The target is the heterocyst frequency control protein PatD, from Cyanophyceae.

Target sequence: MLPLSHLQPYETFKQSLKEVKDTLFQDTVDHEVLRGVVAKLQDSFQNQILGLDLSGLDPKSEQQVQALQVEMNKQLKLLSMDVMFLQAARQPSTVVQRLSQASDRLTLLLRYCEAVLNQE

Starting binder: MKLTKEQREQMINDKPDGEPELVAKLKKEILELAPKMTPEEARDIQVEVVNENPFGSWAELLEKVKEKMKKYIEKQEQ

The two are predicted to dock like this:
């Protein structure tokens, strides 16, 4: 079971994911707001989640959390690229595809957070 | 799945605002290439680069995406 101090950064990150999702699926996407919430999401991961000291965890929990953090890092990089392409997209079919890609990333990121939060 | 100390430090030290001028240049170049392929083709390149370089910096990943997009486009134009 993870220390309470480790759980709070993941709960905060989940709230930031909801903000990104809400911004992304508004009728008219505000690109300045979107850039801001994505930056906040990345900052939360980089400074709060990656800042956690994992050396106090048992070896199996440490390995599982590290693997999940690597996957989260990869998905955040991909999400940032999806947002970059979405902001440049002009064709409706391209916009729909970029939104779908970004939505898939957000879903994966949420699942990774839940996997960490539900460890025993 | 063990992370080396070097690998974890690479993730921790890859700040989102690192190398801002280089990142901005690479983003512009990538966006100029994007209309020359489908969104699915671009997605496949992005995924491949990130999976091959899970600890790469933001700038390093963007440079590799740019280079793979260029090579993909050159192959289609043959």
């Amino acid at each position: 079971m993870l220390p309470l101090s480790h759980l709070q950064p993941y709960e905060t990150f989940k709230q930031s994911l909801k903000e990104v999702k809400d911004t992304l699926f508004q009728d008219t996407v505000d690109h300045e707001v979107l850039r801001g919430v994505v930056a906040k999401l990345q900052d939360s991961f980089q400074n709060q989640i990656l800042g956690l000291d994992l050396s106090g965890l048992d070896p199996k929990s440490e390995q599982q959390v590290q693997a999940l953090q690597v996957e989260m890092n990869k998905q955040l990089k991909l999400l940032s690229m999806d947002v970059m392409f979405l902001q440049a997209a002009r064709q409706p079919s391209t916009v729909v595809q970029r939104l779908s890609q970004a939505s898939d990333r957000l879903t994966l990121l949420l699942r990774y957070c839940e996997a960490v939060l539900n460890q025993e | 799945m063990k992370l080396t100390k070097e690998q974890r430090e690479q993730m921790i030290n890859d700040k989102p605002d690192g190398e801002p001028e280089l990142v901005a240049k690479l983003k512009k170049e990538i966006l100029e290439l994007a209309p020359k392929m489908t969104p699915e083709e671009a997605r496949d390149i992005q995924v491949e680069v990130v999976n091959e370089n899970p600890f790469g910096s933001w700038a390093e990943l963007l440079e590799k995406v740019k280079e793979k997009m260029k090579k993909y486009i050159e192959k289609q134009e043959q």

All structures and outcomes here are a model's predictions, plausible but not checked by experiment.

The first trial, I12P in the binder's first helix, ranks worse than the starting design. Isoleucine rests against the target's L50, and its backbone hydrogen-bonds to the target's Q46. Proline loses both interactions and only brushes the surface. It may also strain the helix, since its backbone cannot donate a hydrogen bond.

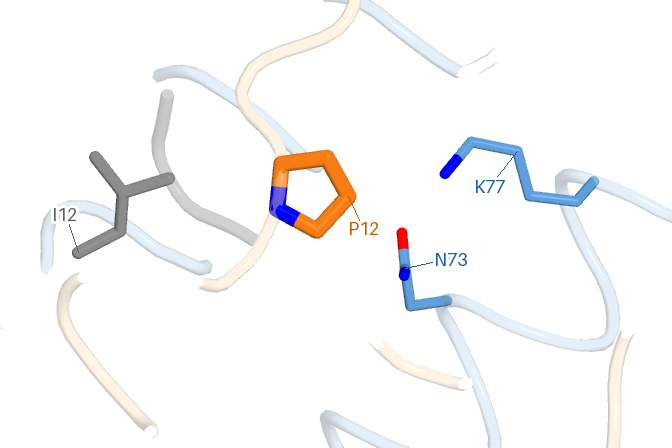
I12P, with the old binder laid onto the new pose, showing the old side chain in gray, the new one in orange and the target's N73 and K77 in blue. Only one of the repeated predictions is pictured each time, with dashes for its possible hydrogen bonds; the text counts only contacts that most of the models share.

The swap K2Q leaves predicted affinity about the same. Lysine and glutamine alike only graze the target's Q63 from this loop, so the charge here seems to matter little.

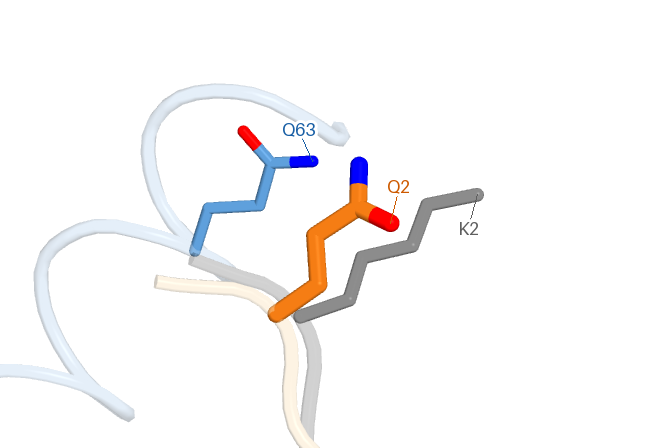
K2Q beside the target's Q63.

L31E, in the second helix, is expected to reduce affinity. Leucine lies across a hydrophobic patch formed by the target's M84, F85 and A88, while glutamate keeps only the contact with A88. A carboxylate is costly to pull out of water, and this patch probably offers little in return.

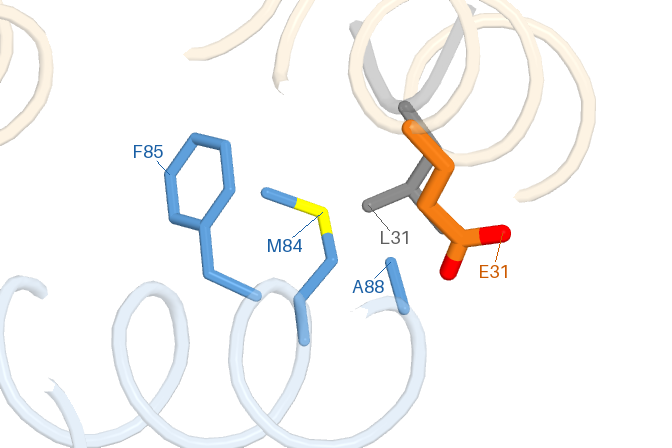
L31E with the target's M84, F85 and A88.

In the third helix, N51S makes no real difference to the ranking. The shorter serine gives up asparagine's hydrogen bond to the target's K74, which suggests that this bond is dispensable.

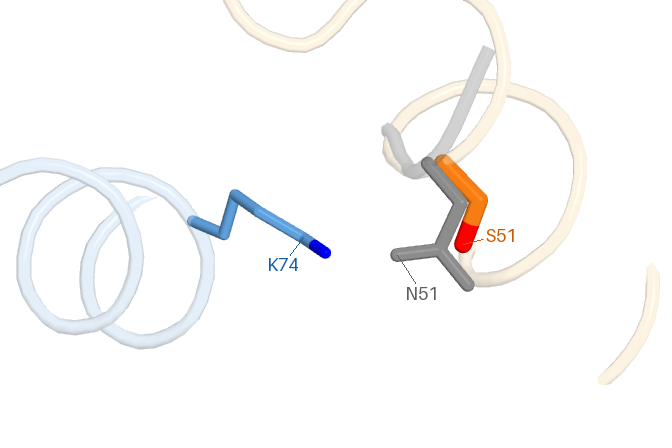
N51S near the target's K74.

Reversing a loop charge with E19K has a neutral predicted effect. Neither side chain makes lasting contact with PatD.

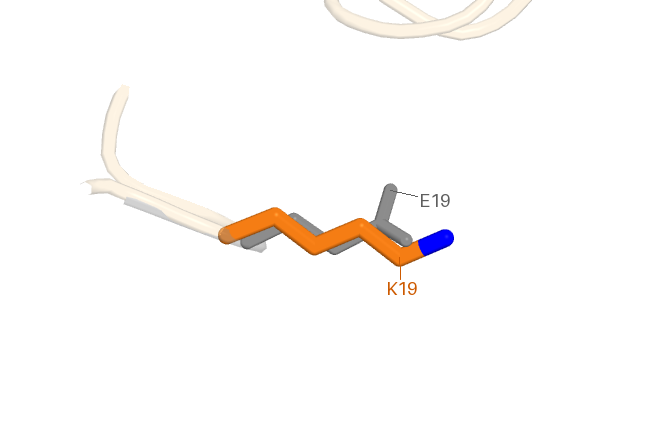
E19K, with no target residue close enough to draw.

M11E, in the first helix, ranks level with the starting design. Methionine nestles among the target's L50, V70 and N73. Glutamate keeps the backbone hydrogen bond to the target's Q46 but trades that packing for a hydrogen bond to N73 and a salt bridge with the target's K77. The binder's K15 also pairs with the target's D43, while its M1, R8 and I12 lose contacts. Gains and losses appear to cancel.

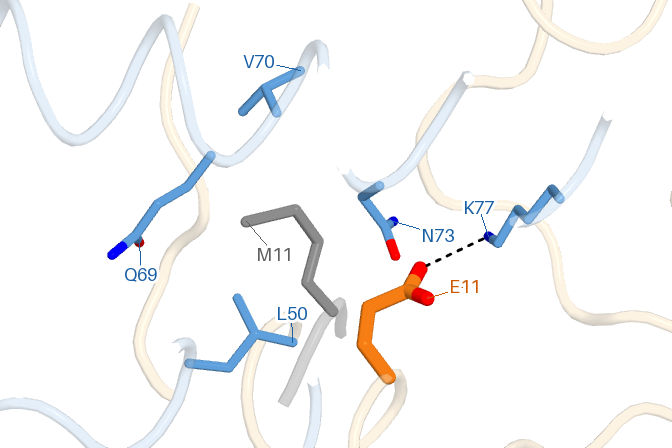
M11E among the target's L50, Q69, V70, N73 and K77.

With V65F in the fourth helix, predicted affinity holds steady. Valine touches the target's M81, whereas the larger ring reaches its F85. There seems to be room for the bulk, but no advantage in exchanging one hydrophobic contact for another.

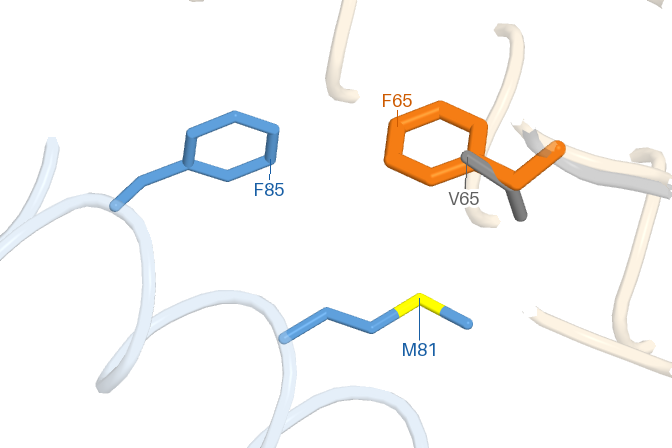
V65F with the target's M81 and F85.

K27M, in the second helix, makes the design less likely to bind, by the model. Both side chains lean on the target's M84, and the contact that disappears is far along the chain, between the binder's M1 and the target's A67. The local contacts don't explain the drop.

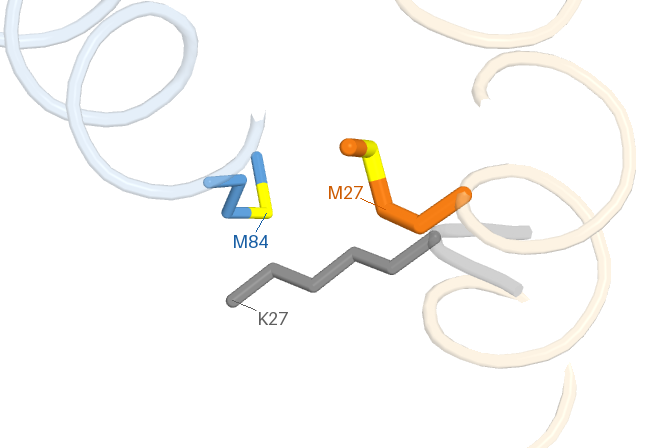
K27M against the target's M84.

Further along that helix, A34Y ranks about the same as the starting design. Tyrosine keeps alanine's contact with the target's F85, extends to its A88 and hydrogen-bonds to its R98. Other contacts shift, with the binder's L31 gaining the target's Q87 but losing M84, so the rearrangement may offset what the ring adds.

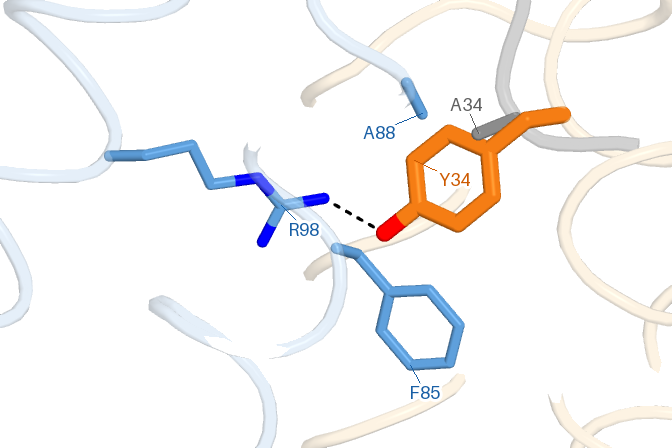
A34Y with the target's F85, A88 and R98.

E40Q leaves the prediction essentially unchanged. With or without its charge, this third-helix residue only skims the target's Q97 and Q101.

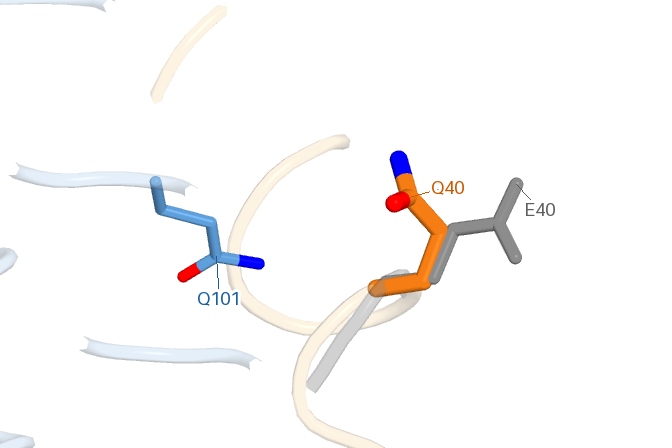
E40Q near the target's Q101.

The predicted effect of R8E, in the first helix, is negative. Arginine hydrogen-bonds to the target's Q69 and L50 backbone, and lies against its L54. Glutamate holds on to none of them, probably because it is shorter and cannot donate hydrogen bonds as arginine does.

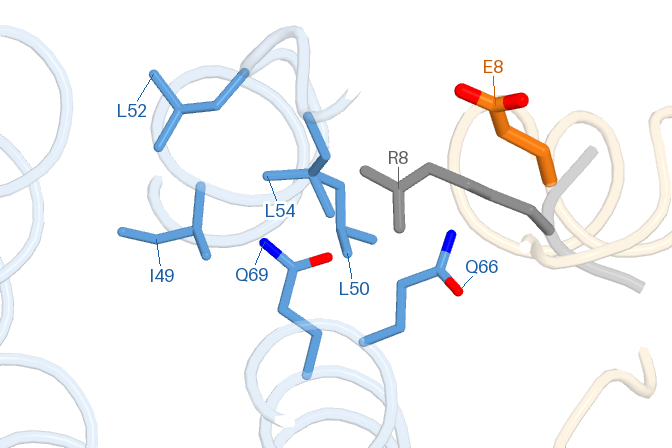
R8E with the target's I49, L50, L52, L54, Q66 and Q69.

Q46A, in the binder's third helix, ranks far worse. Glutamine sits against the target's M81 and F85, and with alanine in its place the model can no longer position the binder reliably. Cutting back to a methyl group may leave a gap at the heart of the interface, though the variant's own contacts are unknown.

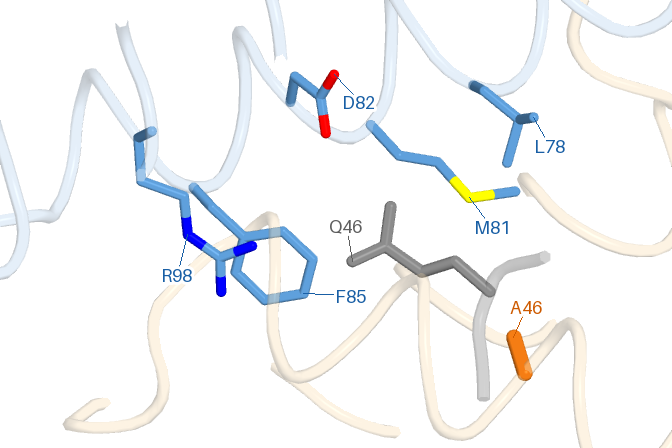
Q46A laid onto the earlier design's pose, with the target's L78, M81, D82, F85 and R98.

With K27E, predicted affinity increases, and this variant replaces the starting sequence as the best design so far. Glutamate keeps the contact with the target's M84 and adds a salt bridge to its R35. Elsewhere, the binder's P16, E40 and L62 gain contacts, its I12 loses a backbone hydrogen bond, and its R43 no longer sits close to the target's positive R105. Since methionine at position 27 ranks worse than lysine, the benefit probably comes from supplying a negative partner for R35, beyond merely removing a positive charge.

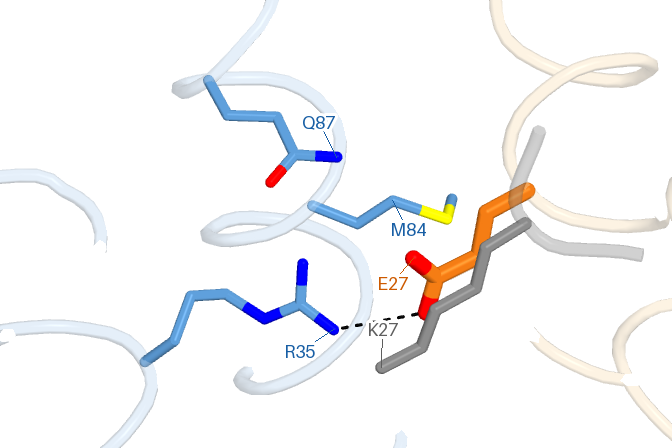
K27E with the target's R35, M84 and Q87.

Added to K27E, E40G has little predicted effect and is not kept. Glycine loses glutamate's newly formed hydrogen bond to the target's Q97, so that bond is unlikely to explain the previous gain.

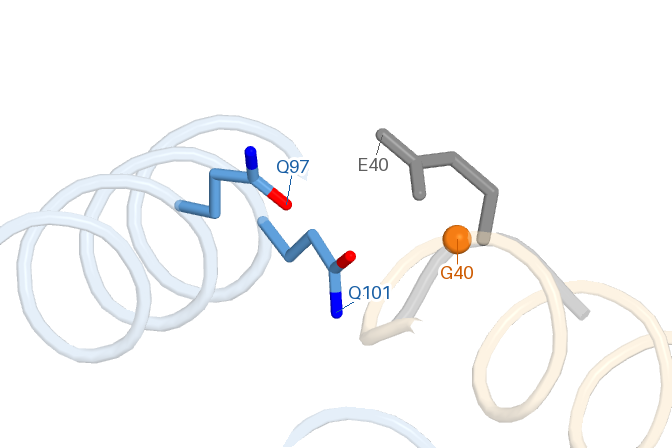
E40G beside the target's Q97 and Q101.

R43N, in the third helix, is expected to enhance affinity, making K27E/R43N the best design so far. Like arginine, asparagine rests against the target's Q101, but it also hydrogen-bonds to the target's R105. Nearby, the binder's Q46 gains a hydrogen bond to the target's D82, and the binder's P39 backbone gains one to Q101. A small, neutral side chain plausibly lets the helix settle against a surface that would repel arginine.

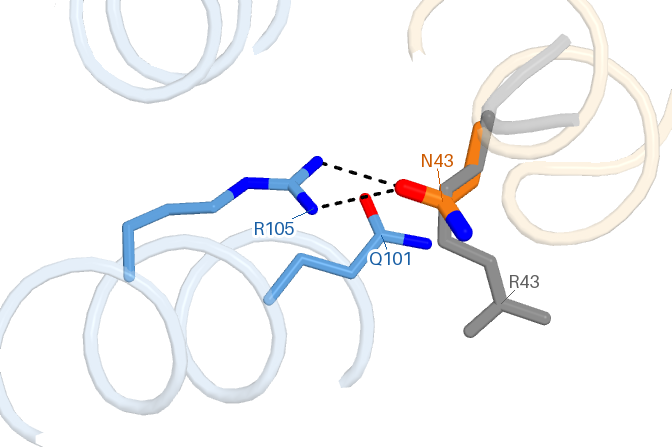
R43N with the target's Q101 and R105.

M11T ranks worse than the best design so far. Threonine preserves the backbone hydrogen bond to the target's Q46 and the contact with its L50, but loses its V70 and N73. Methionine and the glutamate tolerated earlier both reach N73, which suggests that length matters here. Threonine's branched side chain may also suit the helix less well.

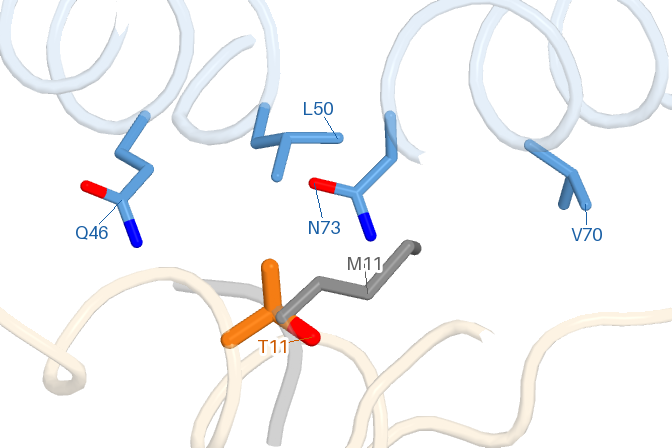
M11T with the target's Q46, L50, V70 and N73.

Predicted affinity decreases with E27M, so glutamate stays. Methionine still touches the target's M84 but cannot form the salt bridge with its R35, which supports the idea that the charge pair is valuable.

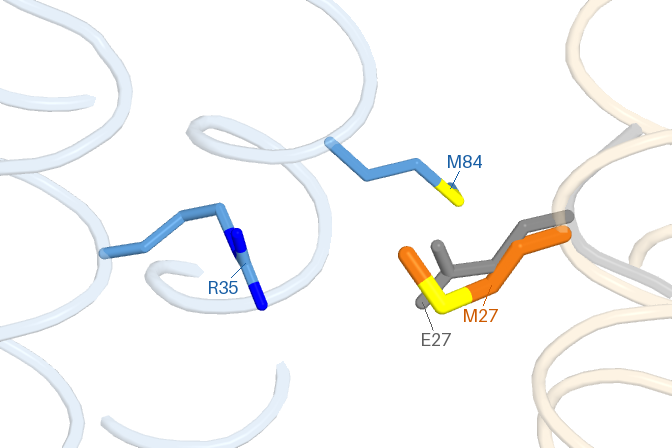
E27M with the target's R35 and M84.

R8E, now tried on K27E/R43N, again ranks worse. Glutamate finds a hydrogen bond to the target's Q66 this time, but that apparently cannot replace arginine's bonds to the target's Q69 and L50 backbone.

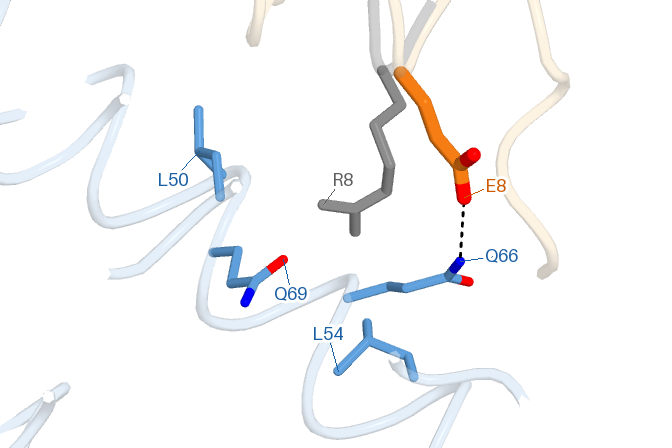
R8E with the target's L50, L54, Q66 and Q69.

The best design overall is K27E/R43N, which ranks far better than the start and has a confidently predicted interface.

Final binder: MKLTKEQREQMINDKPDGEPELVAKLEKEILELAPKMTPEEANDIQVEVVNENPFGSWAELLEKVKEKMKKYIEKQEQ

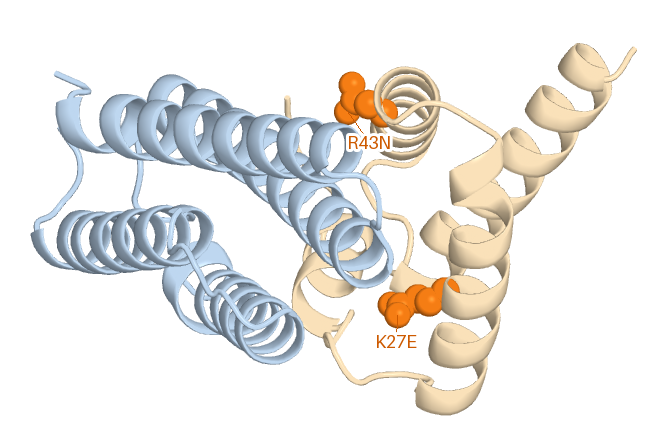
The final complex, with PatD in pale blue, the binder in pale orange and the K27E/R43N side chains as orange spheres.

The predictions favor a binder that covers PatD's hydrophobic M81, M84 and F85 and meets the surrounding charges with compatible side chains. The binder's Q46 looks the most important of the positions tested: it lies against M81 and F85 while hydrogen-bonding to the target's D82 and R98. The binder's L31 supplies nonpolar cover for the same patch, alongside its untested I30 and W58.

Around that core, the model prefers glutamate at binder position 27 to pair with the target's R35, and a neutral hydrogen-bonding asparagine at 43 to face the target's R105. In the binder's first helix, it favors arginine at 8, a side chain at 11 long enough to reach the target's N73, and isoleucine over proline at 12. Binder positions 2, 19, 34, 40, 51 and 65 tolerate the swaps tried without gaining from them. The choices to avoid, by these predictions, are glutamate at 8 or 31, threonine at 11, proline at 12, methionine at 27 and, above all, alanine at 46.